# Designing a minibinder for a bacterial thioesterase domain-containing protein

The surface covered by this 66-residue minibinder spans strands, helices and loops of a bacterial thioesterase domain-containing protein. It mixes hydrophobic patches with acidic side chains and backbone groups available for hydrogen bonding.

Target sequence: MNPESAHLISKAISGPFAKHLSISVVEAKTGHAVLEMPIGKIHKEIDGKVSYGAIVALADTTIGIGARTVMGKGEESATLEIQIIQLEQTSASHLISNSIIRREDDMLITGTVTVSDKHGNEIAIGQGTFAIFQANQSPTHIKTSAPS

Starting binder sequence: SLFFFRSRPEQVFRLALAELNRDPDESAERIKAAAIAAYGDKMDEEDIKWYVDYTIKVYRYKYGRR

Modelled complex:
């Protein structure tokens, strides 16, 4: 994983929503990311079960971080689709999320994700497809590189 | 990611994708007009058009029948 990807990964999880949910990166390497989310009051529904929305946020972030590990300098991504299926409700105090990412070509990244508790129980699974943008090929980038 | 940092190119992509999801046959010209209306004061219009065209290409590559 290149230094720019490491920097962008750190920046992505430093935002207010990731901080609010206490999402952090355990590991990120080419084609792979592991994130964790300790469960507090803000993550729970009235019945004490972990919110589906919180689980989705963790899974989505895990795929997104993983996608960054297979992208190069000047590349950006955006979600085309993501599907998350919750397999069981959970009262776990901590969730772990693992993504496996494949770069299909210069246009598409695909990935899968599994959210588990610390005992290895699978809480949710998902998959996503992401578009790759080449920011250095936009008209403004080309024009600013030309003599004027 | 669906929930975190959004660059200007990603914002244009997501607008164009939303238009295509509403109507896969929507014209590139109408999508570009909508994107320019939303982001024309924040980005160069030629870049907006370029990102819309790219979004349409990616959409059809992934979801197209042709």
């Amino acid at each position: 994983m290149n230094p720019e990807s490491a920097h962008l990964i750190s920046k992505a999880i430093s935002g207010p929503f990731a901080k609010h949910l206490s999402i952090s990166v355990v590991e990120a390497k080419t084609g792979h990311a592991v994130l964790e989310m300790p469960i507090g009051k803000i993550h729970k529904e009235i019945d004490g079960k972990v919110s589906y929305g919180a689980i989705v946020a963790l899974a989505d972030t895990t795929i997104g971080i993983g996608a960054r590990t297979v992208m190069g300098k000047g590349e950006e991504s955006a979600t085309l689709e993501i599907q998350i299926i919750q397999l069981e409700q959970t009262s776990a105090s901590h969730l772990i999320s693992n993504s496996i990412i494949r770069r299909e070509d210069d246009m598409l990244i695909t990935g899968t994700v599994t959210v588990s508790d610390k005992h290895g129980n699978e809480i949710a699974i998902g998959q996503g497809t992401f578009a790759i943008f080449q920011a250095n090929q936009s008209p403004t980038h080309i024009k600013t590189s030309a003599p004027s | 990611s669906l929930f975190f940092f959004r660059s200007r190119p990603e914002q244009v992509f997501r607008l164009a994708l939303a238009e295509l999801n509403r109507d896969p046959d929507e014209s590139a010209e109408r999508i570009k007009a909508a994107a320019i209306a939303a982001y024309g004061d924040k980005m160069d219009e030629e870049d907006i058009k370029w990102y819309v065209d790219y979004t349409i290409k990616v959409y059809r590559y992934k979801y197209g029948r042709r």

The binder's N-terminal loop lies against the target's Phe17 and Asp60, and its first helix meets the strand carrying Ala78 and Leu80. Its third helix runs from the target's Thr140 past Phe133 to Glu81.

All structures and binding outcomes here are computed estimates, and none has been measured. Each trial mutates the binder and is compared with the baseline, the best design so far, whose place a variant takes only by ranking higher.

## Trial 1

Leu2Phe, Trp50Tyr and Tyr63Val together decrease predicted affinity. In the baseline, Leu2 nestles against the target's Asp60, Thr79 and Ile82, Trp50 covers its residues 137 to 139, and Tyr63 hydrogen-bonds to its Glu81. Valine cannot make that bond, but the variant has no reliable docking position, so the cause is uncertain.

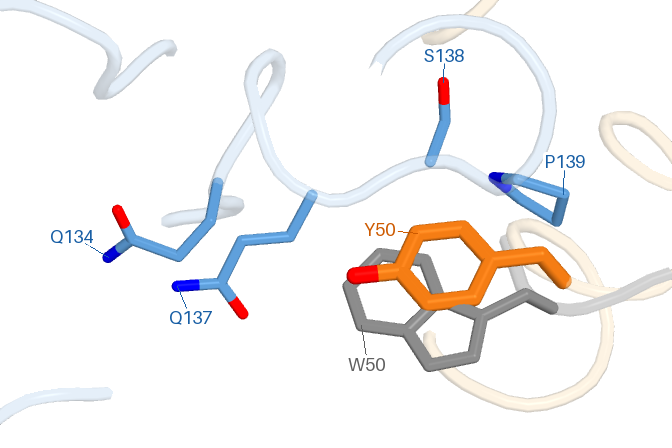
Trp50Tyr near the target's Gln137, Ser138 and Pro139, with the old side chain gray, the new one orange and target residues blue. Only one of the repeated predictions is pictured each time, with dashes for its possible hydrogen bonds; the discussion ignores those that don't recur across predictions.

## Trial 2

With Phe4Trp, Trp50Tyr and Lys62Tyr, computed binding goes up, and all three enter the baseline. Tyr62 gives up lysine's salt bridge to the target's Glu81 but hydrogen-bonds to Glu81 and Thr129, keeps Leu80 and reaches Leu108. A ring tipped with a hydroxyl plausibly suits this partly greasy, partly polar patch, and the binder's Arg66 now supplies a salt bridge to Glu81.

Tyr50 keeps tryptophan's partners. Trp4 only grazes the target's Ala12 in this model, whereas Phe4 lay against Phe17, Ala18 and Thr61. No single mutation can claim the gain.

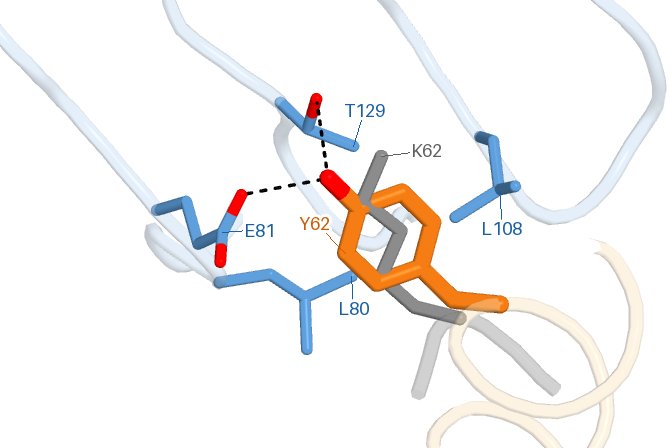
Lys62Tyr among the target's Leu80, Glu81, Leu108 and Thr129.

## Trial 3

Arg14Gln and Glu46Ser rank better, and both are carried forward. Arg14, in the first helix, had no lasting contact, while the glutamine amide hydrogen-bonds to the backbone of the target's Thr79. Ser46 touches the target's Pro139 just as glutamate did. The binder's Ser1 also gains bonds to Asp60 and Thr79, so better anchoring around this strand may explain the result.

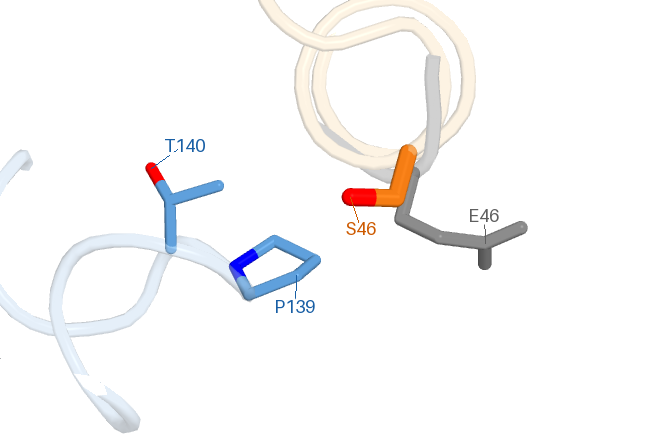
Glu46Ser beside the target's Pro139 and Thr140.

## Trial 4

Pro9Phe with Tyr63Phe is expected to be a much weaker binder. Phe9 extends proline's contact with the target's Phe133 to Glu76 and Ala78. Phe63, lacking a hydroxyl, loses the hydrogen bond to the target's Glu81 and only brushes it. That loss may outweigh the added packing.

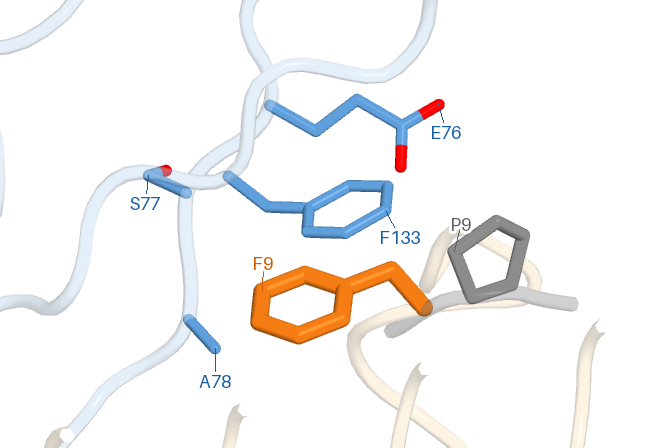
Pro9Phe near the target's Glu76, Ser77, Ala78 and Phe133.

## Trial 5

Pro9Phe, Glu19Leu and Asp25Asn increase predicted affinity, giving a new baseline. Phe9 rests against the target's Ala78 and Phe133, where proline reached only Phe133. The binder's Glu10 gains a hydrogen bond to the Thr79 backbone, and its Tyr50 now meets Phe133.

Positions 19 and 25 make no lasting target contact before or after, so the new ring is the likeliest contributor, although indirect effects remain possible. This also points to Tyr63Phe as the liability in trial 4.

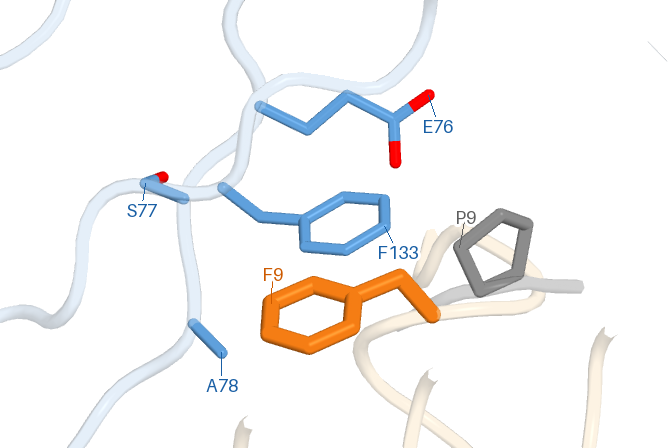
Pro9Phe alongside the target's Glu76, Ser77, Ala78 and Phe133.

## Trial 6

Asp44Asn, Tyr54Phe and Val58Ala send computed binding sharply down. Phe54 stays against the target's Phe133 but cannot form tyrosine's hydrogen bond to the Ile132 backbone. Val58 filled space between the target's Leu80, Met107 and Ala131, which the shorter alanine hardly reaches. Asn44 also has only slight contact with the target's Thr140. Lost hydrogen bonding and looser packing could both contribute.

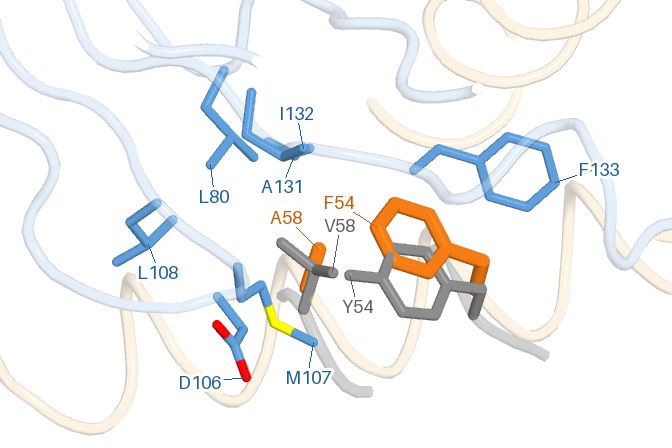
Tyr54Phe and Val58Ala facing the target's Leu80, Met107, Ala131, Ile132 and Phe133.

## Trial 7

Ser1Gln and Asp44His leave predicted affinity about the same, and the baseline stands. Position 1 exchanges a hydrogen bond to the target's Asp60 for one to Thr79, while His44 touches Thr140 as aspartate did. Both loop positions appear to allow some variation.

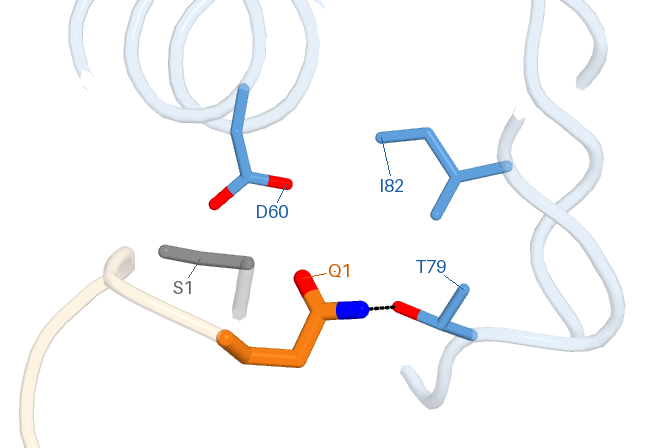
Ser1Gln near the target's Asp60, Thr79 and Ile82, with the old binder overlaid on the new pose.

## Trial 8

The combination of Ser7Asn, Phe13Val and Tyr54Ile ranks far lower. Asn7 loses serine's hydrogen bond to the target's Glu76. Val13 no longer reaches the target's Leu80 or Ala131, and Ile54 keeps Phe133 but loses Ile132. The binder shifts, and new contacts with the target's Gln134 and Asn136 do not compensate. The two aromatic side chains probably help seat the helices on the strands.

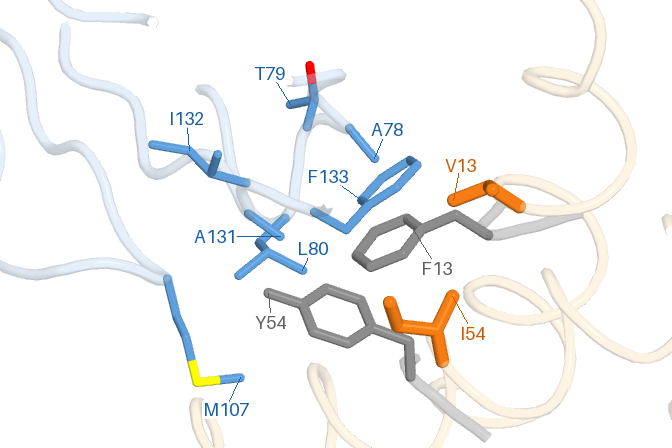
Phe13Val and Tyr54Ile near the target's Ala78, Leu80, Ala131, Ile132 and Phe133.

## Trial 9

Predicted affinity falls steeply with Ser46Phe, Tyr51Trp and Lys57Phe. In the baseline these third-helix positions touch the target's Pro139, Phe133 and Met107, respectively. Each replacement is bulkier, so crowding is conceivable, but the modelled placement is too uncertain to show it.

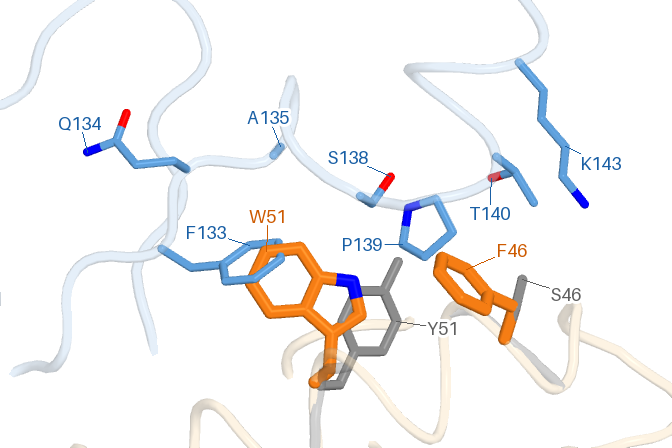
Ser46Phe and Tyr51Trp near the target's Phe133, Ser138, Pro139 and Thr140, with the variant overlaid on the earlier pose.

## Trial 10

Phe9Tyr and Tyr61Lys yield a much weaker predicted binder. Tyr9 leaves the target's Ala78 and Phe133 and just skims Ser138. Lys61 forms a salt bridge with the target's Asp105, but tyrosine both hydrogen-bonded there and covered Met107 and Leu108. The neighbouring Tyr62 and Tyr63 lose their bonds to the target's Thr129 and Glu81, respectively. A charge pair seems a poor substitute for that ring.

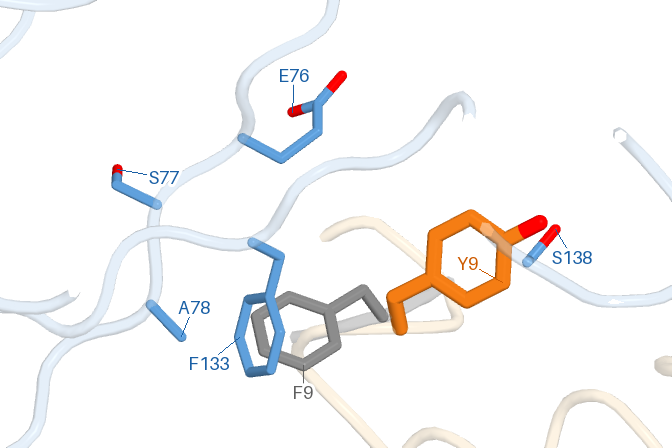
Phe9Tyr with the target's Ala78, Phe133 and Ser138.

## Trial 11

With Leu2Tyr, Phe3Ile and Glu10Lys, the design ranks far worse. Leu2 and Phe3 both made backbone hydrogen bonds to the target's Asp60, and the Phe3 ring sat among Phe17, Val56 and Ala57. In the shifted pose, Tyr2 moves to the target's Ala135 and Ile3 finds no stable partner. Lys10 also loses glutamate's bond to the Thr79 backbone. The N-terminal anchor appears to have come loose.

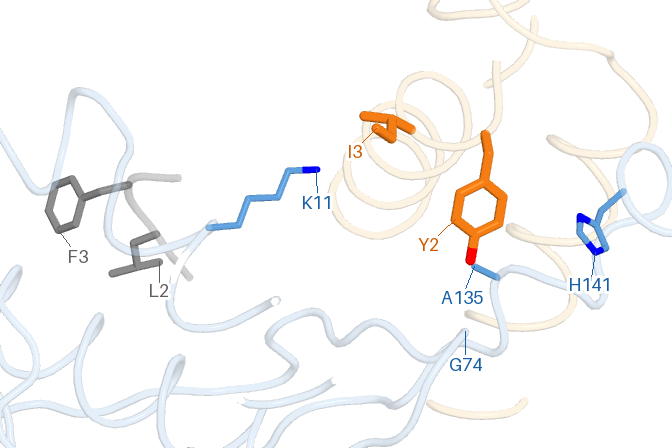
Leu2Tyr and Phe3Ile with the target's Lys11, Gly74, Ala135 and His141, the old binder overlaid on the new pose.

## Trial 12

Phe3Lys and Asp47Gln cause a large decrease in predicted affinity. Lys3 makes no lasting contact, consistent with a charged chain being ill suited to the hydrophobic site around the target's Phe17. Asp47 bonded to both the backbone and side chain of the target's Thr140, whereas the longer glutamine bonds to Ser138 instead. Anchors in two separate regions are disturbed at once.

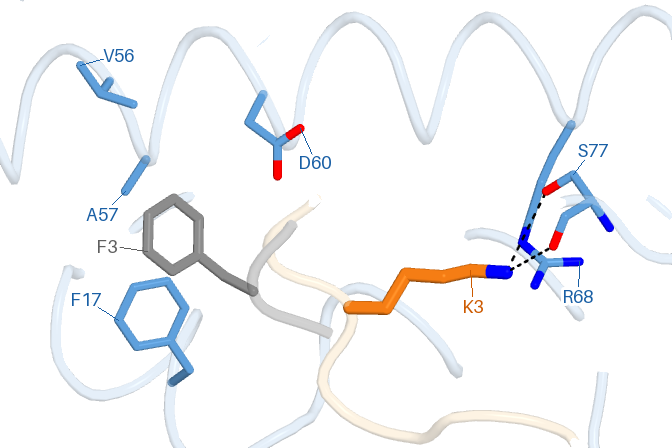
Phe3Lys near the target's Phe17, Val56, Ala57 and Asp60.

## Trial 13

For Phe9Tyr, Lys49Ala and Tyr62His, computed binding goes down. His62 retains the target's Leu80, Leu108 and Thr129 but lacks tyrosine's hydrogen bonds to Glu81 and Thr129, perhaps because it is shorter. Position 49 has no lasting contact either way. Tyr9 keeps the target's Ala78 and Phe133 here, so its displacement in trial 10 is not inevitable, although the binder's Glu10 loses its bond to Thr79.

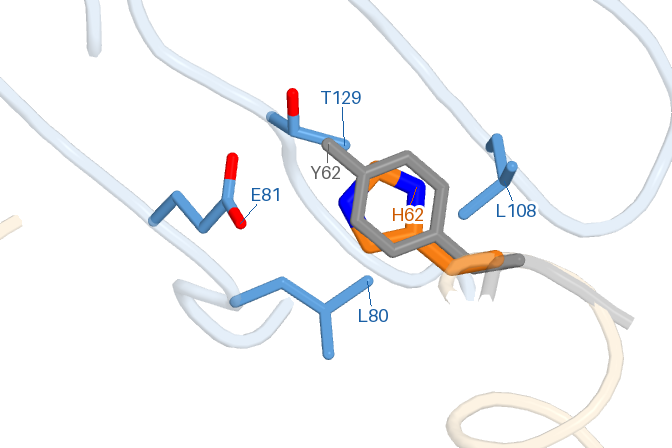
Tyr62His among the target's Leu80, Glu81, Leu108 and Thr129.

## Trial 14

Ser46Val, Asp47Thr and Lys57Val rank far below the baseline. The original residues contact the target's Pro139, Thr140 and Met107, respectively. Threonine removes the carboxylate facing Thr140, and all three replacements are beta-branched, which helices generally disfavor. Either could matter, but no dependable complex emerges to distinguish them.

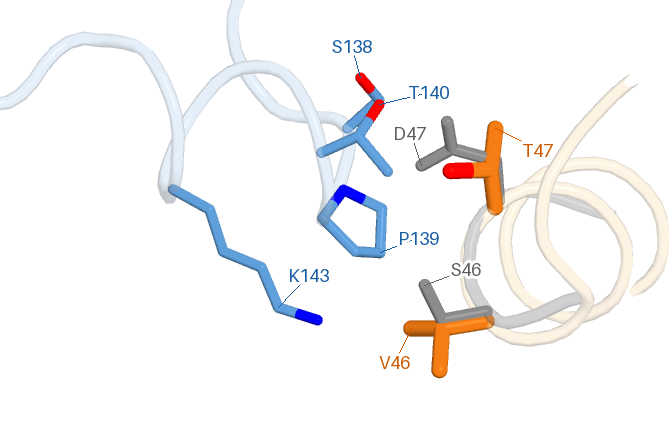
Asp47Thr and Ser46Val near the target's Pro139 and Thr140, with the variant overlaid on the earlier pose.

## Trial 15

Phe3Val, Asp47Asn and Tyr62Leu greatly reduce predicted affinity. They remove the ring beside the target's Phe17, the charge beside its Thr140 and the hydroxyl that bonds to its Glu81 and Thr129. The variant cannot be placed with confidence, so each loss is only a possible cause.

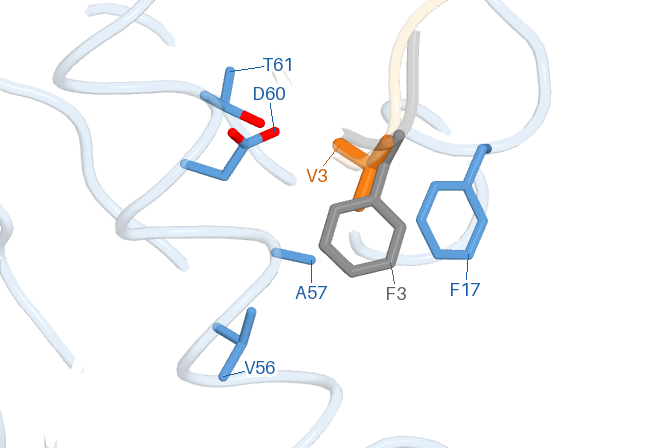
Phe3Val near the target's Phe17, Val56, Ala57 and Asp60.

## Trial 16

Glu10Arg with Phe13Leu is expected to bind far more weakly. In the baseline, Glu10 bonds to the target's Thr79 backbone and Phe13 spans its Ala78, Leu80 and Ala131. Charge reversal and a smaller hydrophobic side chain might loosen the first helix from these strands, though there is no trustworthy pose to check.

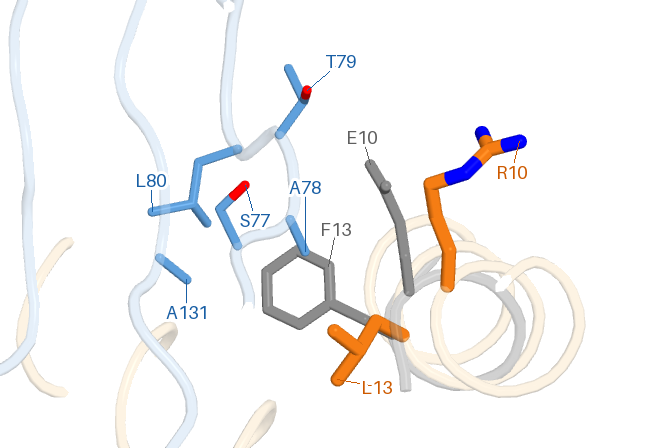
Phe13Leu and Glu10Arg near the target's Ala78, Thr79, Leu80 and Ala131, with the variant overlaid on the earlier pose.

## Trial 17

Computed binding drops heavily with Tyr50Phe and Tyr51Pro. Both tyrosines lie against the target's Phe133, and Tyr50 also covers its residues 137 to 139. Proline lacks the amide hydrogen needed within a helix and may distort this one. That is a chemical inference, since the variant's binding position is unresolved.

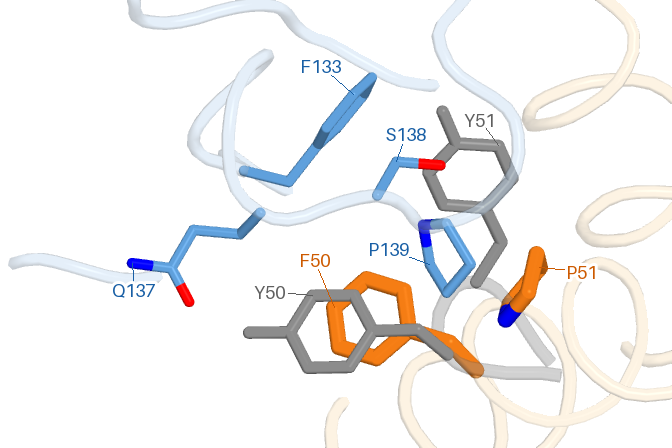
Tyr50Phe and Tyr51Pro near the target's Phe133, Gln137, Ser138 and Pro139.

## Trial 18

Asp44Asn and Tyr51Phe rank lower. Asn44 still touches the target's Thr140, and Phe51 still touches its Phe133. A charge and a hydroxyl are gone, but the contacts do not explain the decline.

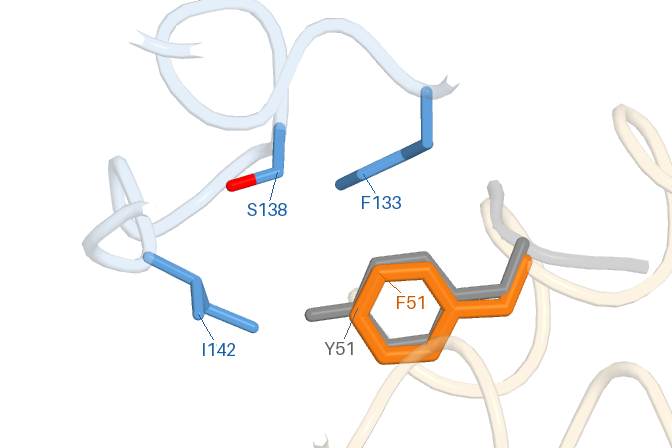
Tyr51Phe beside the target's Phe133, Ser138 and Ile142.

## Trial 19

Glu10Leu, Asp47Ser and Tyr51Phe make a far weaker predicted binder. Leucine's side chain cannot hydrogen-bond to the target's Thr79, serine may be too short to hold Thr140 as aspartate does, and the ring beside Phe133 loses its hydroxyl. Without a credible docked structure, these effects cannot be separated.

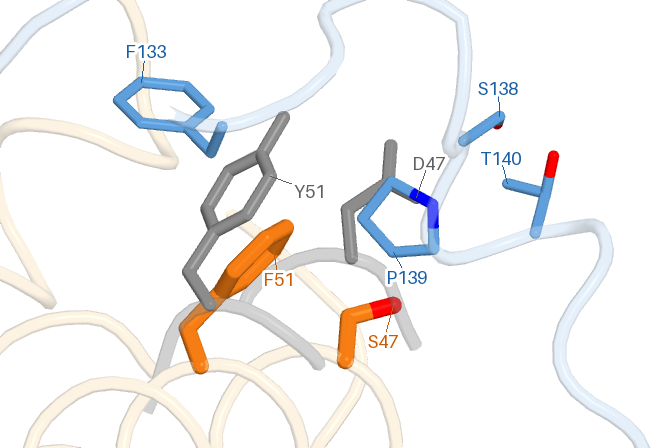
Asp47Ser and Tyr51Phe near the target's Phe133, Ser138, Pro139 and Thr140.

## The final design

The best design is the one from trial 5, which ranks far above the start and has a confidently predicted interface. It carries Phe4Trp, Pro9Phe, Arg14Gln, Glu19Leu, Asp25Asn, Glu46Ser, Trp50Tyr and Lys62Tyr. In this model, Trp4 lies against the target's Phe17 and Ala18 and hydrogen-bonds to Thr61.

Final binder sequence: SLFWFRSRFEQVFQLALALLNRDPNESAERIKAAAIAAYGDKMDESDIKYYVDYTIKVYRYYYGRR

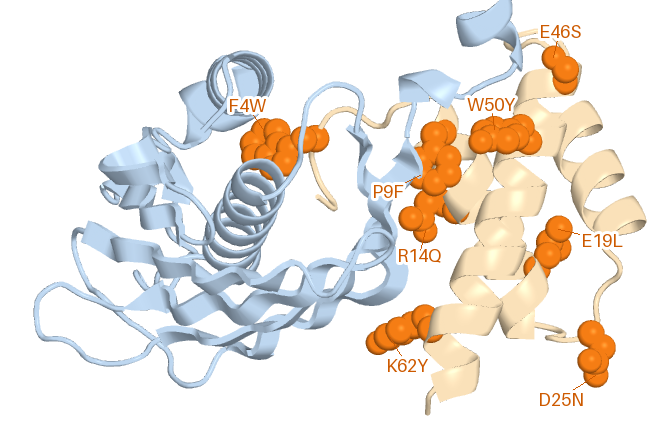
The final complex, with the target pale blue, the binder pale orange and side chains that differ from the start as orange spheres.

## What this target wants from a binder

The predictions favor aromatic rings over the target's hydrophobic patches: binder Phe3 and Trp4 around Phe17, and binder Phe9 and Phe13 across Ala78, Leu80, Ala131 and Phe133. In the third helix, Tyr50 and Tyr51 adjoin the target's Phe133, and Val58 fills the space by its Leu80 and Met107.

They also favor tyrosine where a ring can pack and hydrogen-bond at once, with binder position 54 at the target's Ile132 backbone, 61 at Asp105, and 62 and 63 at Glu81, the last mainly through its hydroxyl. Polar anchors complete the interface, with binder Glu10 and Gln14 at the target's Thr79 backbone and binder Asp47 at its Thr140.

The changes to avoid, on these predictions, are shrinking the hydrophobic anchors, removing tyrosine hydroxyls, replacing Glu10 or Asp47, and putting proline or several bulkier residues into the third helix. Because every trial combines mutations, these preferences are better supported as a pattern than at any single position.